User: The target is the antitoxin HicB from Maricaulaceae, possibly just one domain of it: MDNAEFTVFAYPVRLHKDEDGRSWVECRDLPELATDGADEGEALAEASDALDLVIRDRLRRGEAVPDPSSRQPGENLVCPDHVTAYRVVLARWVAATGRGAQSQLARRLGKGETHVRRLLAPNGGASVKSFVEALGAIGYAAAPSLAVMRRG

The starting design is a 78-residue minibinder: SEFERELRRLRRRNPGYAKIVLRDLGFGGIDPNSLSPREQKALLEEYLKRNPDSDLARFMLKNAEKAIRVEEEERRRQ

The predicted pose of the binder on its target:
Amino acid sequence: MDNAEFTVFAYPVRLHKDEDGRSWVECRDLPELATDGADEGEALAEASDALDLVIRDRLRRGEAVPDPSSRQPGENLVCPDHVTAYRVVLARWVAATGRGAQSQLARRLGKGETHVRRLLAPNGGASVKSFVEALGAIGYAAAPSLAVMRRG
Amino acid sequence: SEFERELRRLRRRNPGYAKIVLRDLGFGGIDPNSLSPREQKALLEEYLKRNPDSDLARFMLKNAEKAIRVEEEERRRQ
């Protein structure tokens, strides 16, 4: 556990204003992410949804999902859904472990391989609890946010 | 016009992923910005036959269909 890495899946995006006054976004880490909105708030909300879709599509295609870069001045941070971030971590472990990884994880969890396949499927329905258990079985501690804040 | 601005916005949202779709279908030399909304729809429909679990491609197909409807509305007003 010495020097354990701490990864926050918050990706920097840069907002731009077009000639019509709308805001559009780009993401240095995931160039296929491109979306816009009527204002900055809408553009950032759309960027969070688009980020989630882009990451899930990389997982589907078996392409690497990079860690977020450090934020630069003028950039905003956006996050995918918690479950999508957990899937990235599990997918990396499966790739690093290689042949038999899914069977091994199923054994550690006391579950069937169908359960593990659902966790790894980018569109799979699985609870945060299921992901926390799976991450724990491969040596990770998930840190989901416990804070809520009233808007306004 | 307002319709021309909306079409530009819809097209802007597609180009990054269109490169990936074109590459995967074997058309990596085609400029995604050269594709009309109808061409984008046809491309995404073919991609989805091979990749039925791509939520991103489905999202992009909805955008192309919206752009087609905007073009059809503009033609009817002229």

How does it sit on the target?

Advisor: The structures and binding effects here all come from computation, so they are plausible estimates rather than measurements.

The binder's first helix lays Arg5, Arg8, Arg9 and Arg12 against the target's acidic Asp18 and Asp20. Further along, binder Tyr17 and Ile20 meet Asp57 and Arg61 on a target helix. Binder Tyr47 and the loop residues Asn51, Asp53 and Ser54 gather around target Arg60. From the binder's third helix, Asp55 pairs with target Arg56, while Leu56 and Phe59 rest against target Leu53.

User: Does G16N together with F59K make the binder bind better?

Advisor: Yes, predicted binding goes up, and this variant becomes the current lead. In the first helix, Gly16 only grazes target Glu32, whereas Asn16 lies against Pro31 and Glu32 and hydrogen-bonds to the Pro31 backbone. Lys59 keeps the contact that Phe59 has with target Leu53. The new hydrogen bond is an appealing explanation, but the mutations arrive together, so neither can take the credit.

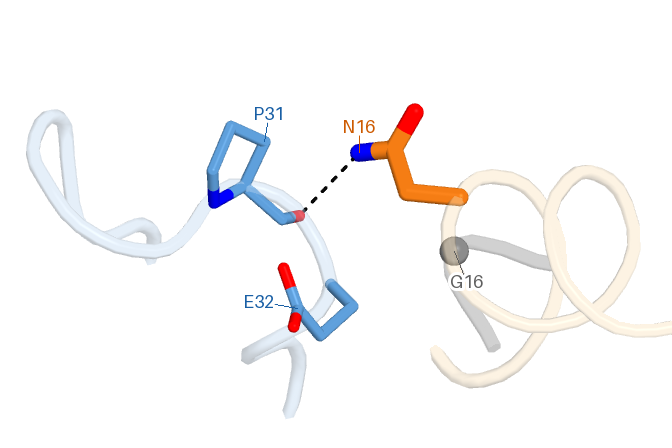
G16N beside target Pro31 and Glu32, with the old residue in gray, the new one in orange and target residues in blue. Each close-up shows one of several predicted models, with close polar atoms joined by dashes; a bond that most other predictions lack is treated as absent in the text.

User: Should I expect S54N to boost binding?

Advisor: No, expect a steep decline. In the current lead, the loop residue Ser54 hydrogen-bonds to target Asp57 and nestles against Arg60. With asparagine, the model cannot place the binder reliably. An amide can also form hydrogen bonds, so the trouble may be its greater size and different reach.

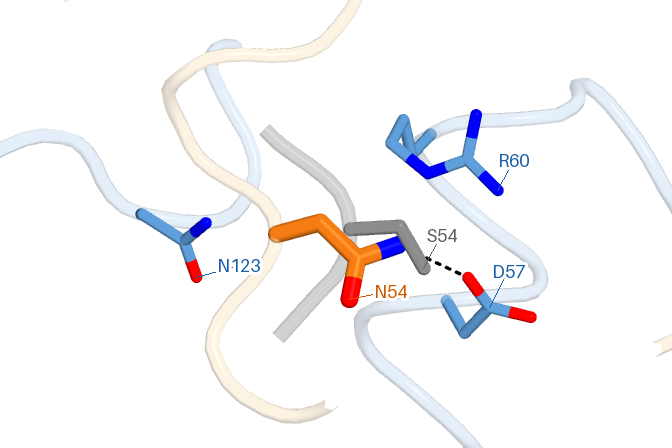
S54N with target Asp57, Arg60 and Asn123.

User: Say whether I20D raises binding.

Advisor: It doesn't; it lowers predicted binding sharply. Ile20, in the first helix, rests against target Glu32 and Arg61, and the aspartate variant has no dependable binding mode. Aspartate could in principle pair with Arg61, but it probably costs hydrophobic contact while bringing a negative charge close to Glu32.

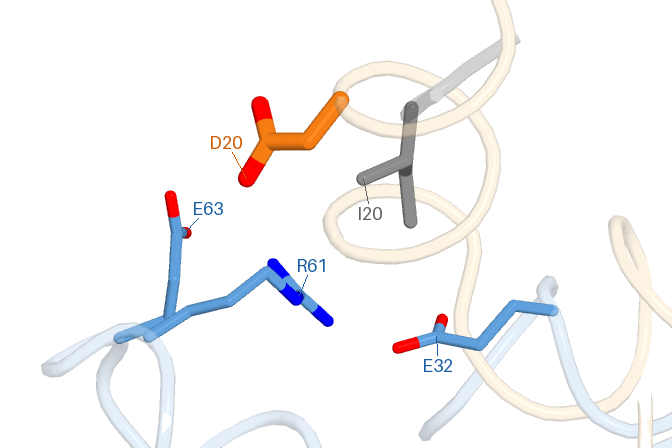
I20D near target Glu32, Arg61 and Glu63, with the variant laid onto the earlier design's pose.

User: Does the R13S variant show enhanced affinity over the current lead?

Advisor: No, predicted affinity is comparable, so the lead stays. Arg13, in the first helix, forms a salt bridge with target Asp36 but also sits near the positive Arg22. Serine gives up both and touches Ala34 instead. Elsewhere, binder Arg8 gains a salt bridge to target Asp20, and binder Arg23 loses one to Glu63. The gains and losses may simply cancel.

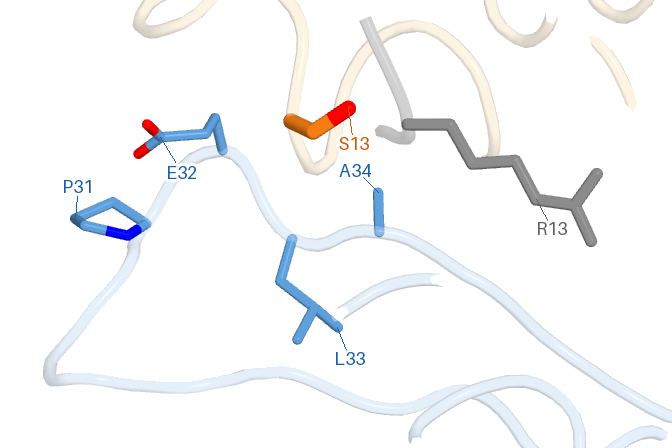
R13S with target Pro31, Glu32, Leu33 and Ala34, with the old binder laid onto the new pose.

User: What would you expect N51W to do to binding strength, if anything?

Advisor: Probably nothing much, and it is not carried forward. Asn51 both touches and hydrogen-bonds to target Arg60. Tryptophan keeps the contact without the hydrogen bond. This loop position seems to have room for bulk, and a broad ring against arginine may make up for the lost bond.

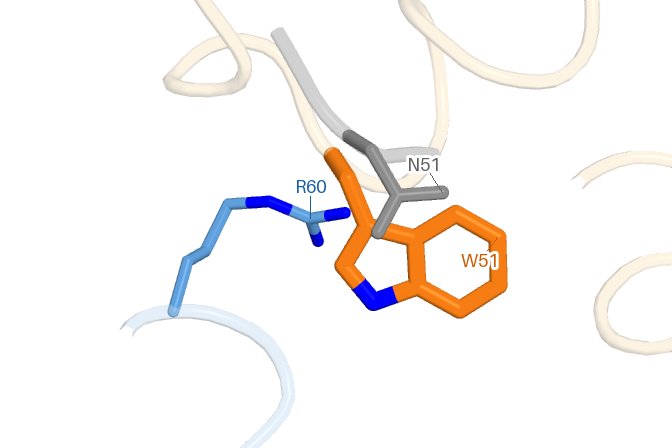
N51W beside target Arg60.

User: Quick question: does D53H make the binder bind better?

Advisor: No, it is predicted to bind far worse. The loop residue Asp53 lies against target Arg60 and makes a backbone hydrogen bond with Asn123. With histidine, no convincing complex emerges. A small, negative side chain plausibly suits both the neighboring arginine and the loop's shape, and histidine is neither small nor negative.

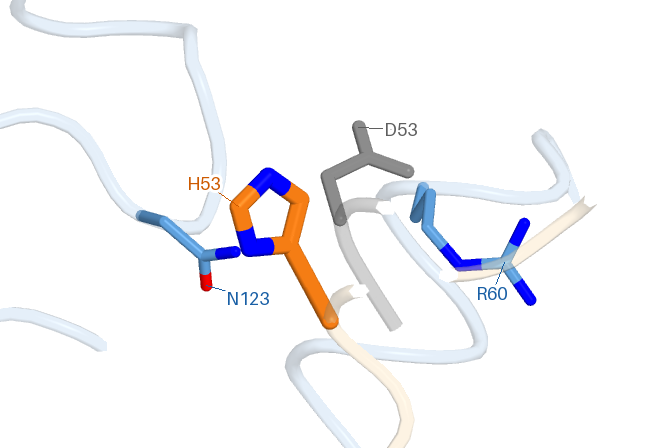
D53H near target Arg60 and Asn123, with the variant laid onto the earlier design's pose.

User: Should I expect a boost from R9D?

Advisor: No, expect a decline. Arg9, in the first helix, forms salt bridges with target Asp18 and Asp20, despite lying against Arg22. Aspartate gains a salt bridge to Arg22, but loses the original ones and faces like charges at Asp18 and Asp36. Binder Arg5 also loses its pairing with target Asp20, though Arg8 picks one up. The patch is mostly acidic, so satisfying its arginine looks like a poor trade.

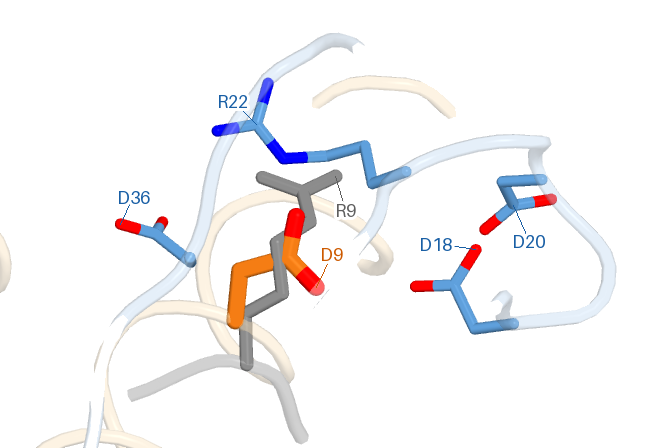
R9D among target Asp18, Asp20, Arg22 and Asp36.

User: Say whether D55G raises binding.

Advisor: It doesn't; predicted binding falls heavily. Asp55, at the start of the third helix, makes a salt bridge with target Arg56. Glycine has no side chain to offer, and the binder's placement becomes uncertain. Losing the charge pair is a likely cause, and glycine's flexibility may also loosen the helix.

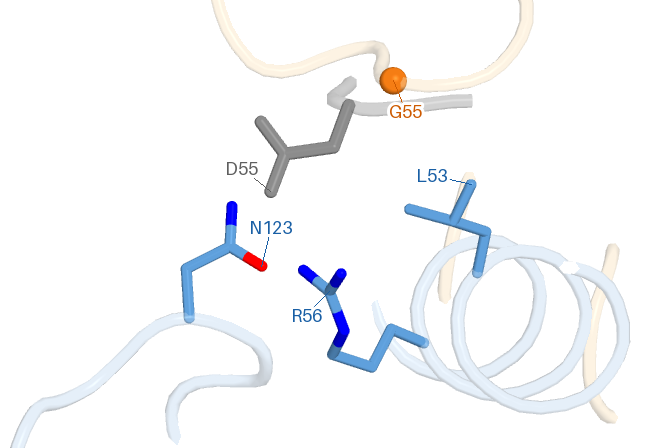
D55G near target Leu53, Arg56 and Asn123, with the variant laid onto the earlier design's pose.

User: Does the Y17F variant show enhanced affinity over the current lead?

Advisor: Yes, predicted affinity is enhanced, and this is the new lead. Tyr17, in the first helix, touches target Glu32 and Asp57 and hydrogen-bonds to Asp57. Phenylalanine keeps only the packing against Asp57, and binder Ile20 and Arg23 shed contacts too. These losses don't explain a gain, but they suggest that the hydroxyl is dispensable.

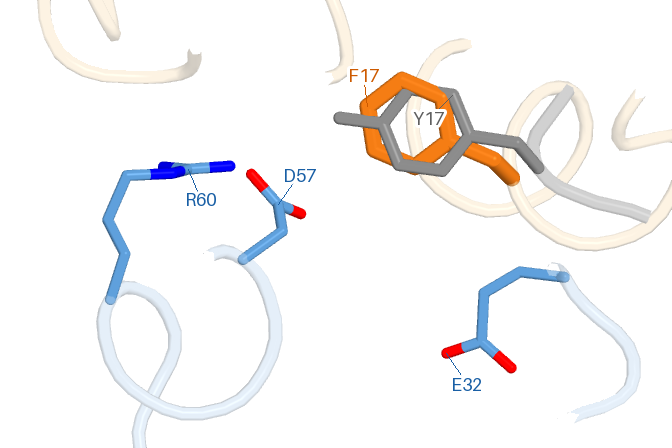
Y17F with target Glu32, Asp57 and Arg60.

User: What would you expect from R12Q combined with D53V?

Advisor: Probably much weaker binding. In the current lead, Arg12 of the first helix pairs with target Asp18 and Asp36 and leans on Trp24, while Asp53 meets target Arg60 and Asn123. The variant removes both charges and has no trustworthy pose. The earlier drop with D53H makes Asp53 a suspect, but the two effects cannot be separated.

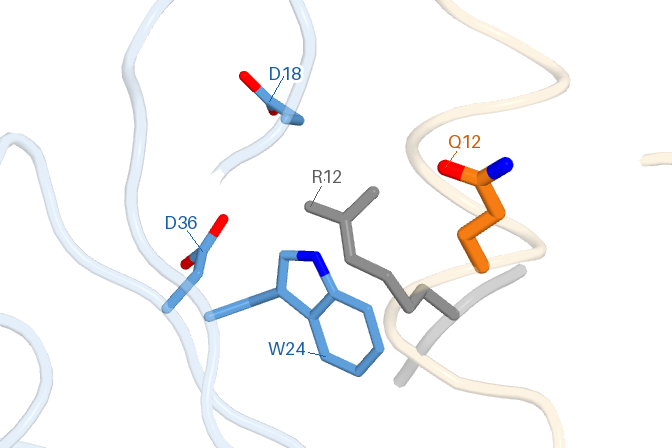
The R12Q mutation with target Asp18, Trp24 and Asp36.

User: Does R13M with F17I make the binder bind better?

Advisor: No, it is predicted to bind worse. Met13 loses the salt bridge to target Asp36 and finds no lasting contact. Ile17 touches target Glu32 instead of Asp57, and binder Arg12 lets go of Asp18 and Trp24. Since serine is tolerated at position 13, losing the ring at 17 seems the likelier cause, though no variant isolates it.

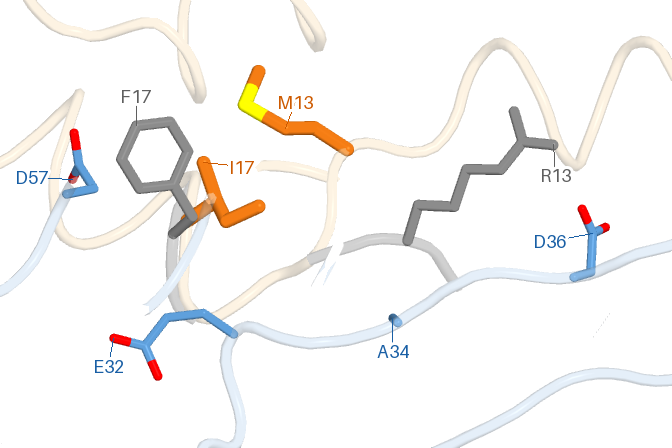
F17I and R13M with target Glu32, Ala34, Asp36 and Asp57.

User: Should I expect F27Y to boost binding?

Advisor: Yes, a boost is likely, and this variant becomes the lead. Position 27 lies in a binder loop, where neither ring touches the target consistently, so contacts don't account for the gain. The added hydroxyl might help the binder's own fold.

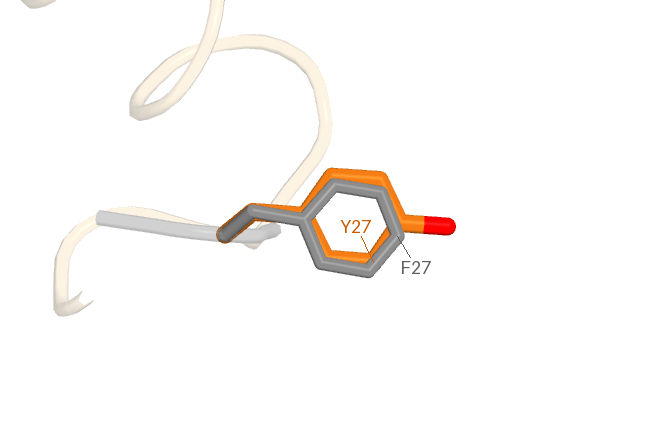
F27Y, with no target residue close enough to be drawn.

User: Say whether Y47W raises binding.

Advisor: It doesn't; it greatly lowers predicted binding. Tyr47, in the second helix, hydrogen-bonds to target Arg60. Tryptophan loses that bond and lies against Arg61 instead, and a salt bridge gained between binder Arg12 and target Asp36 does not rescue it. The tyrosine hydroxyl may be important, or the larger ring may fit badly.

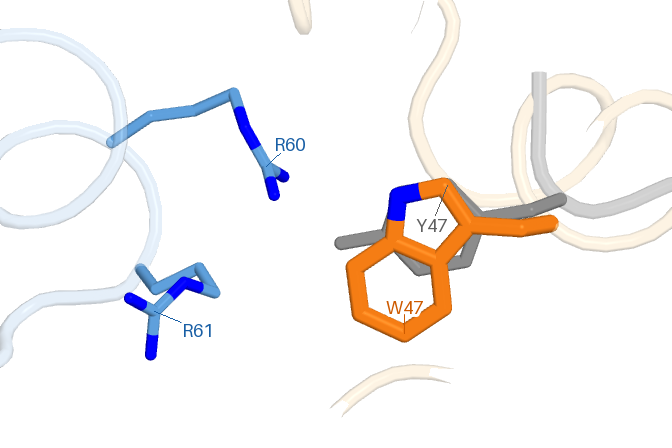
Y47W beside target Arg60 and Arg61.

User: Does the P15E variant show enhanced affinity over the current lead?

Advisor: Yes, the modelled affinity is enhanced, and it takes over as lead. Neither proline nor glutamate at this first-helix position keeps contact with the target. Binder Arg8 and Arg12 even lose salt bridges, to target Asp20 and Asp18 respectively. The contacts offer no explanation, though replacing a rigid proline could change how the helix settles.

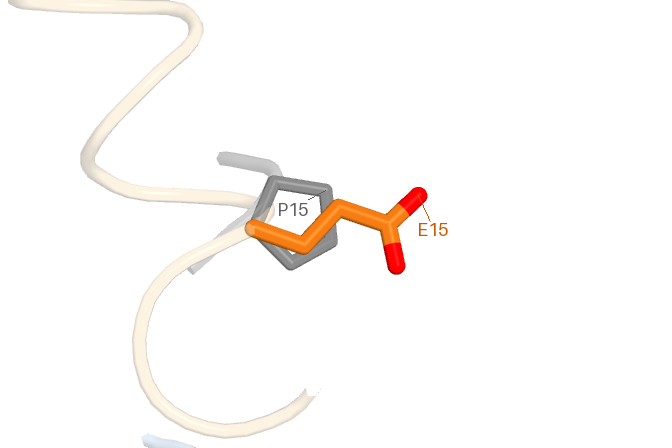
P15E, with no target residue near enough to be drawn.

User: What would you expect S54H to do to binding strength?

Advisor: Probably weaken it severely. Ser54's hydrogen bond to target Asp57 and its fit against Arg60 give way to a complex the model cannot settle on. Asparagine has the same effect, which supports the idea that this spot has little room beyond a serine.

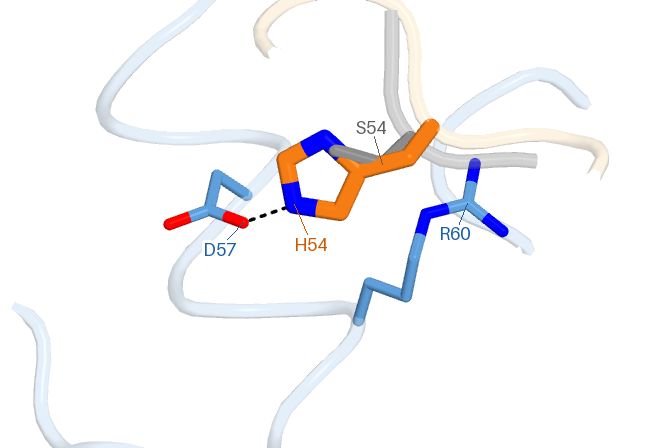
S54H with target Asp57 and Arg60.

User: Does R12K plus N16L make the binder bind better?

Advisor: No, predicted binding goes down. Lys12 keeps the positive charge and the contact with target Trp24. Leu16 still lies against target Pro31 and Glu32, but its side chain cannot hydrogen-bond to the Pro31 backbone. That lost bond is the visible difference, although lysine may share the blame.

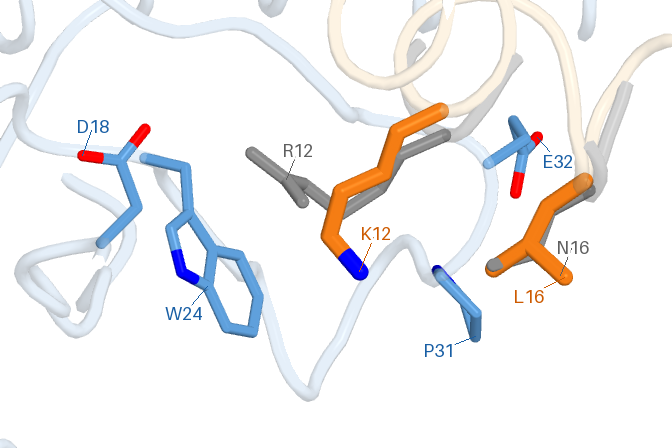
N16L and R12K with target Asp18, Trp24, Pro31 and Glu32.

User: Should I expect R5M to boost binding?

Advisor: No, expect no real change, and the lead stays. Arg5, early in the first helix, touches target Glu19 and forms a salt bridge with Asp20. Methionine rests on Asp18 instead, while binder Arg12 regains its salt bridge to Asp18. The neighboring arginines may cover for the missing charge.

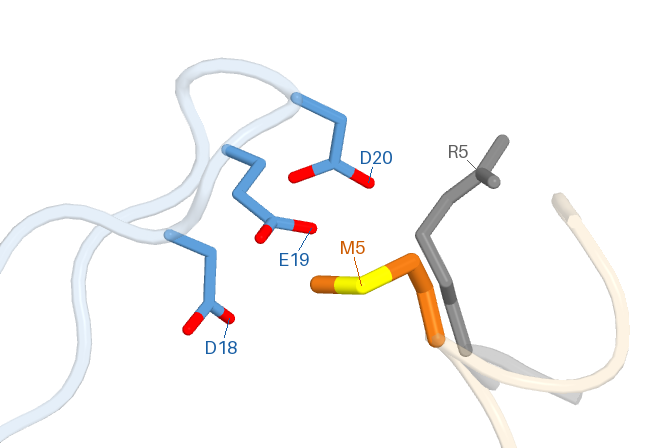
R5M with target Asp18, Glu19 and Asp20.

User: Which design is best overall?

Advisor: The one carrying P15E, G16N, Y17F, F27Y and F59K. It is predicted to bind far better than the starting design, with a confidently modelled interface.

Its sequence is: SEFERELRRLRRRNENFAKIVLRDLGYGGIDPNSLSPREQKALLEEYLKRNPDSDLARKMLKNAEKAIRVEEEERRRQ

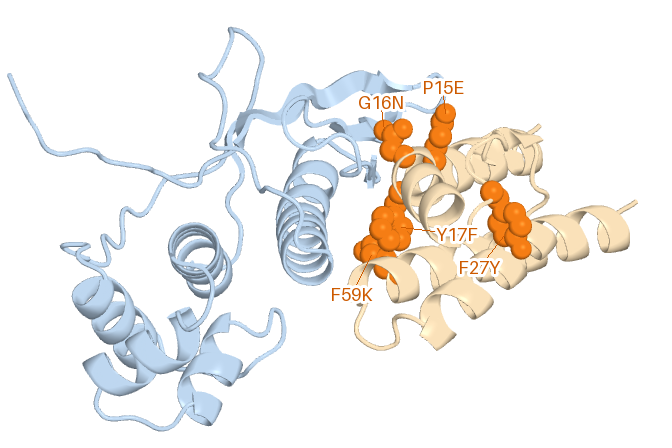
The final complex, with the target in pale blue, the binder in pale orange and side chains that differ from the start as orange spheres.

User: What does this target want from a binder?

Advisor: The predictions favor a precise polar fit around target Arg56, Asp57 and Arg60. On the binder, that means a tyrosine at 47 to hydrogen-bond with Arg60, a small serine at 54 for Asp57, and aspartates at 53 and 55 beside the arginines. Next to these, binder Leu56 covers target Val54, and Lys59 lies on Leu53 and pairs with Glu46 in the final design, although neither is tested alone.

Along the first helix, they favor a positive Arg9 facing target Asp18 and Asp20, hydrophobic Ile20 against Glu32 and Arg61, and phenylalanine over tyrosine at 17. Asn16 appears useful for reaching the target's Pro31 backbone, though that evidence comes from paired mutations. Binder positions 5, 13 and 51 each tolerate a very different residue, while Glu15 and Tyr27 help without steady target contact.

The changes to avoid, by these predictions, are negative charge at binder positions 9 or 20, bulkier residues at 47 or 54, and loss of the aspartates at 53 or 55.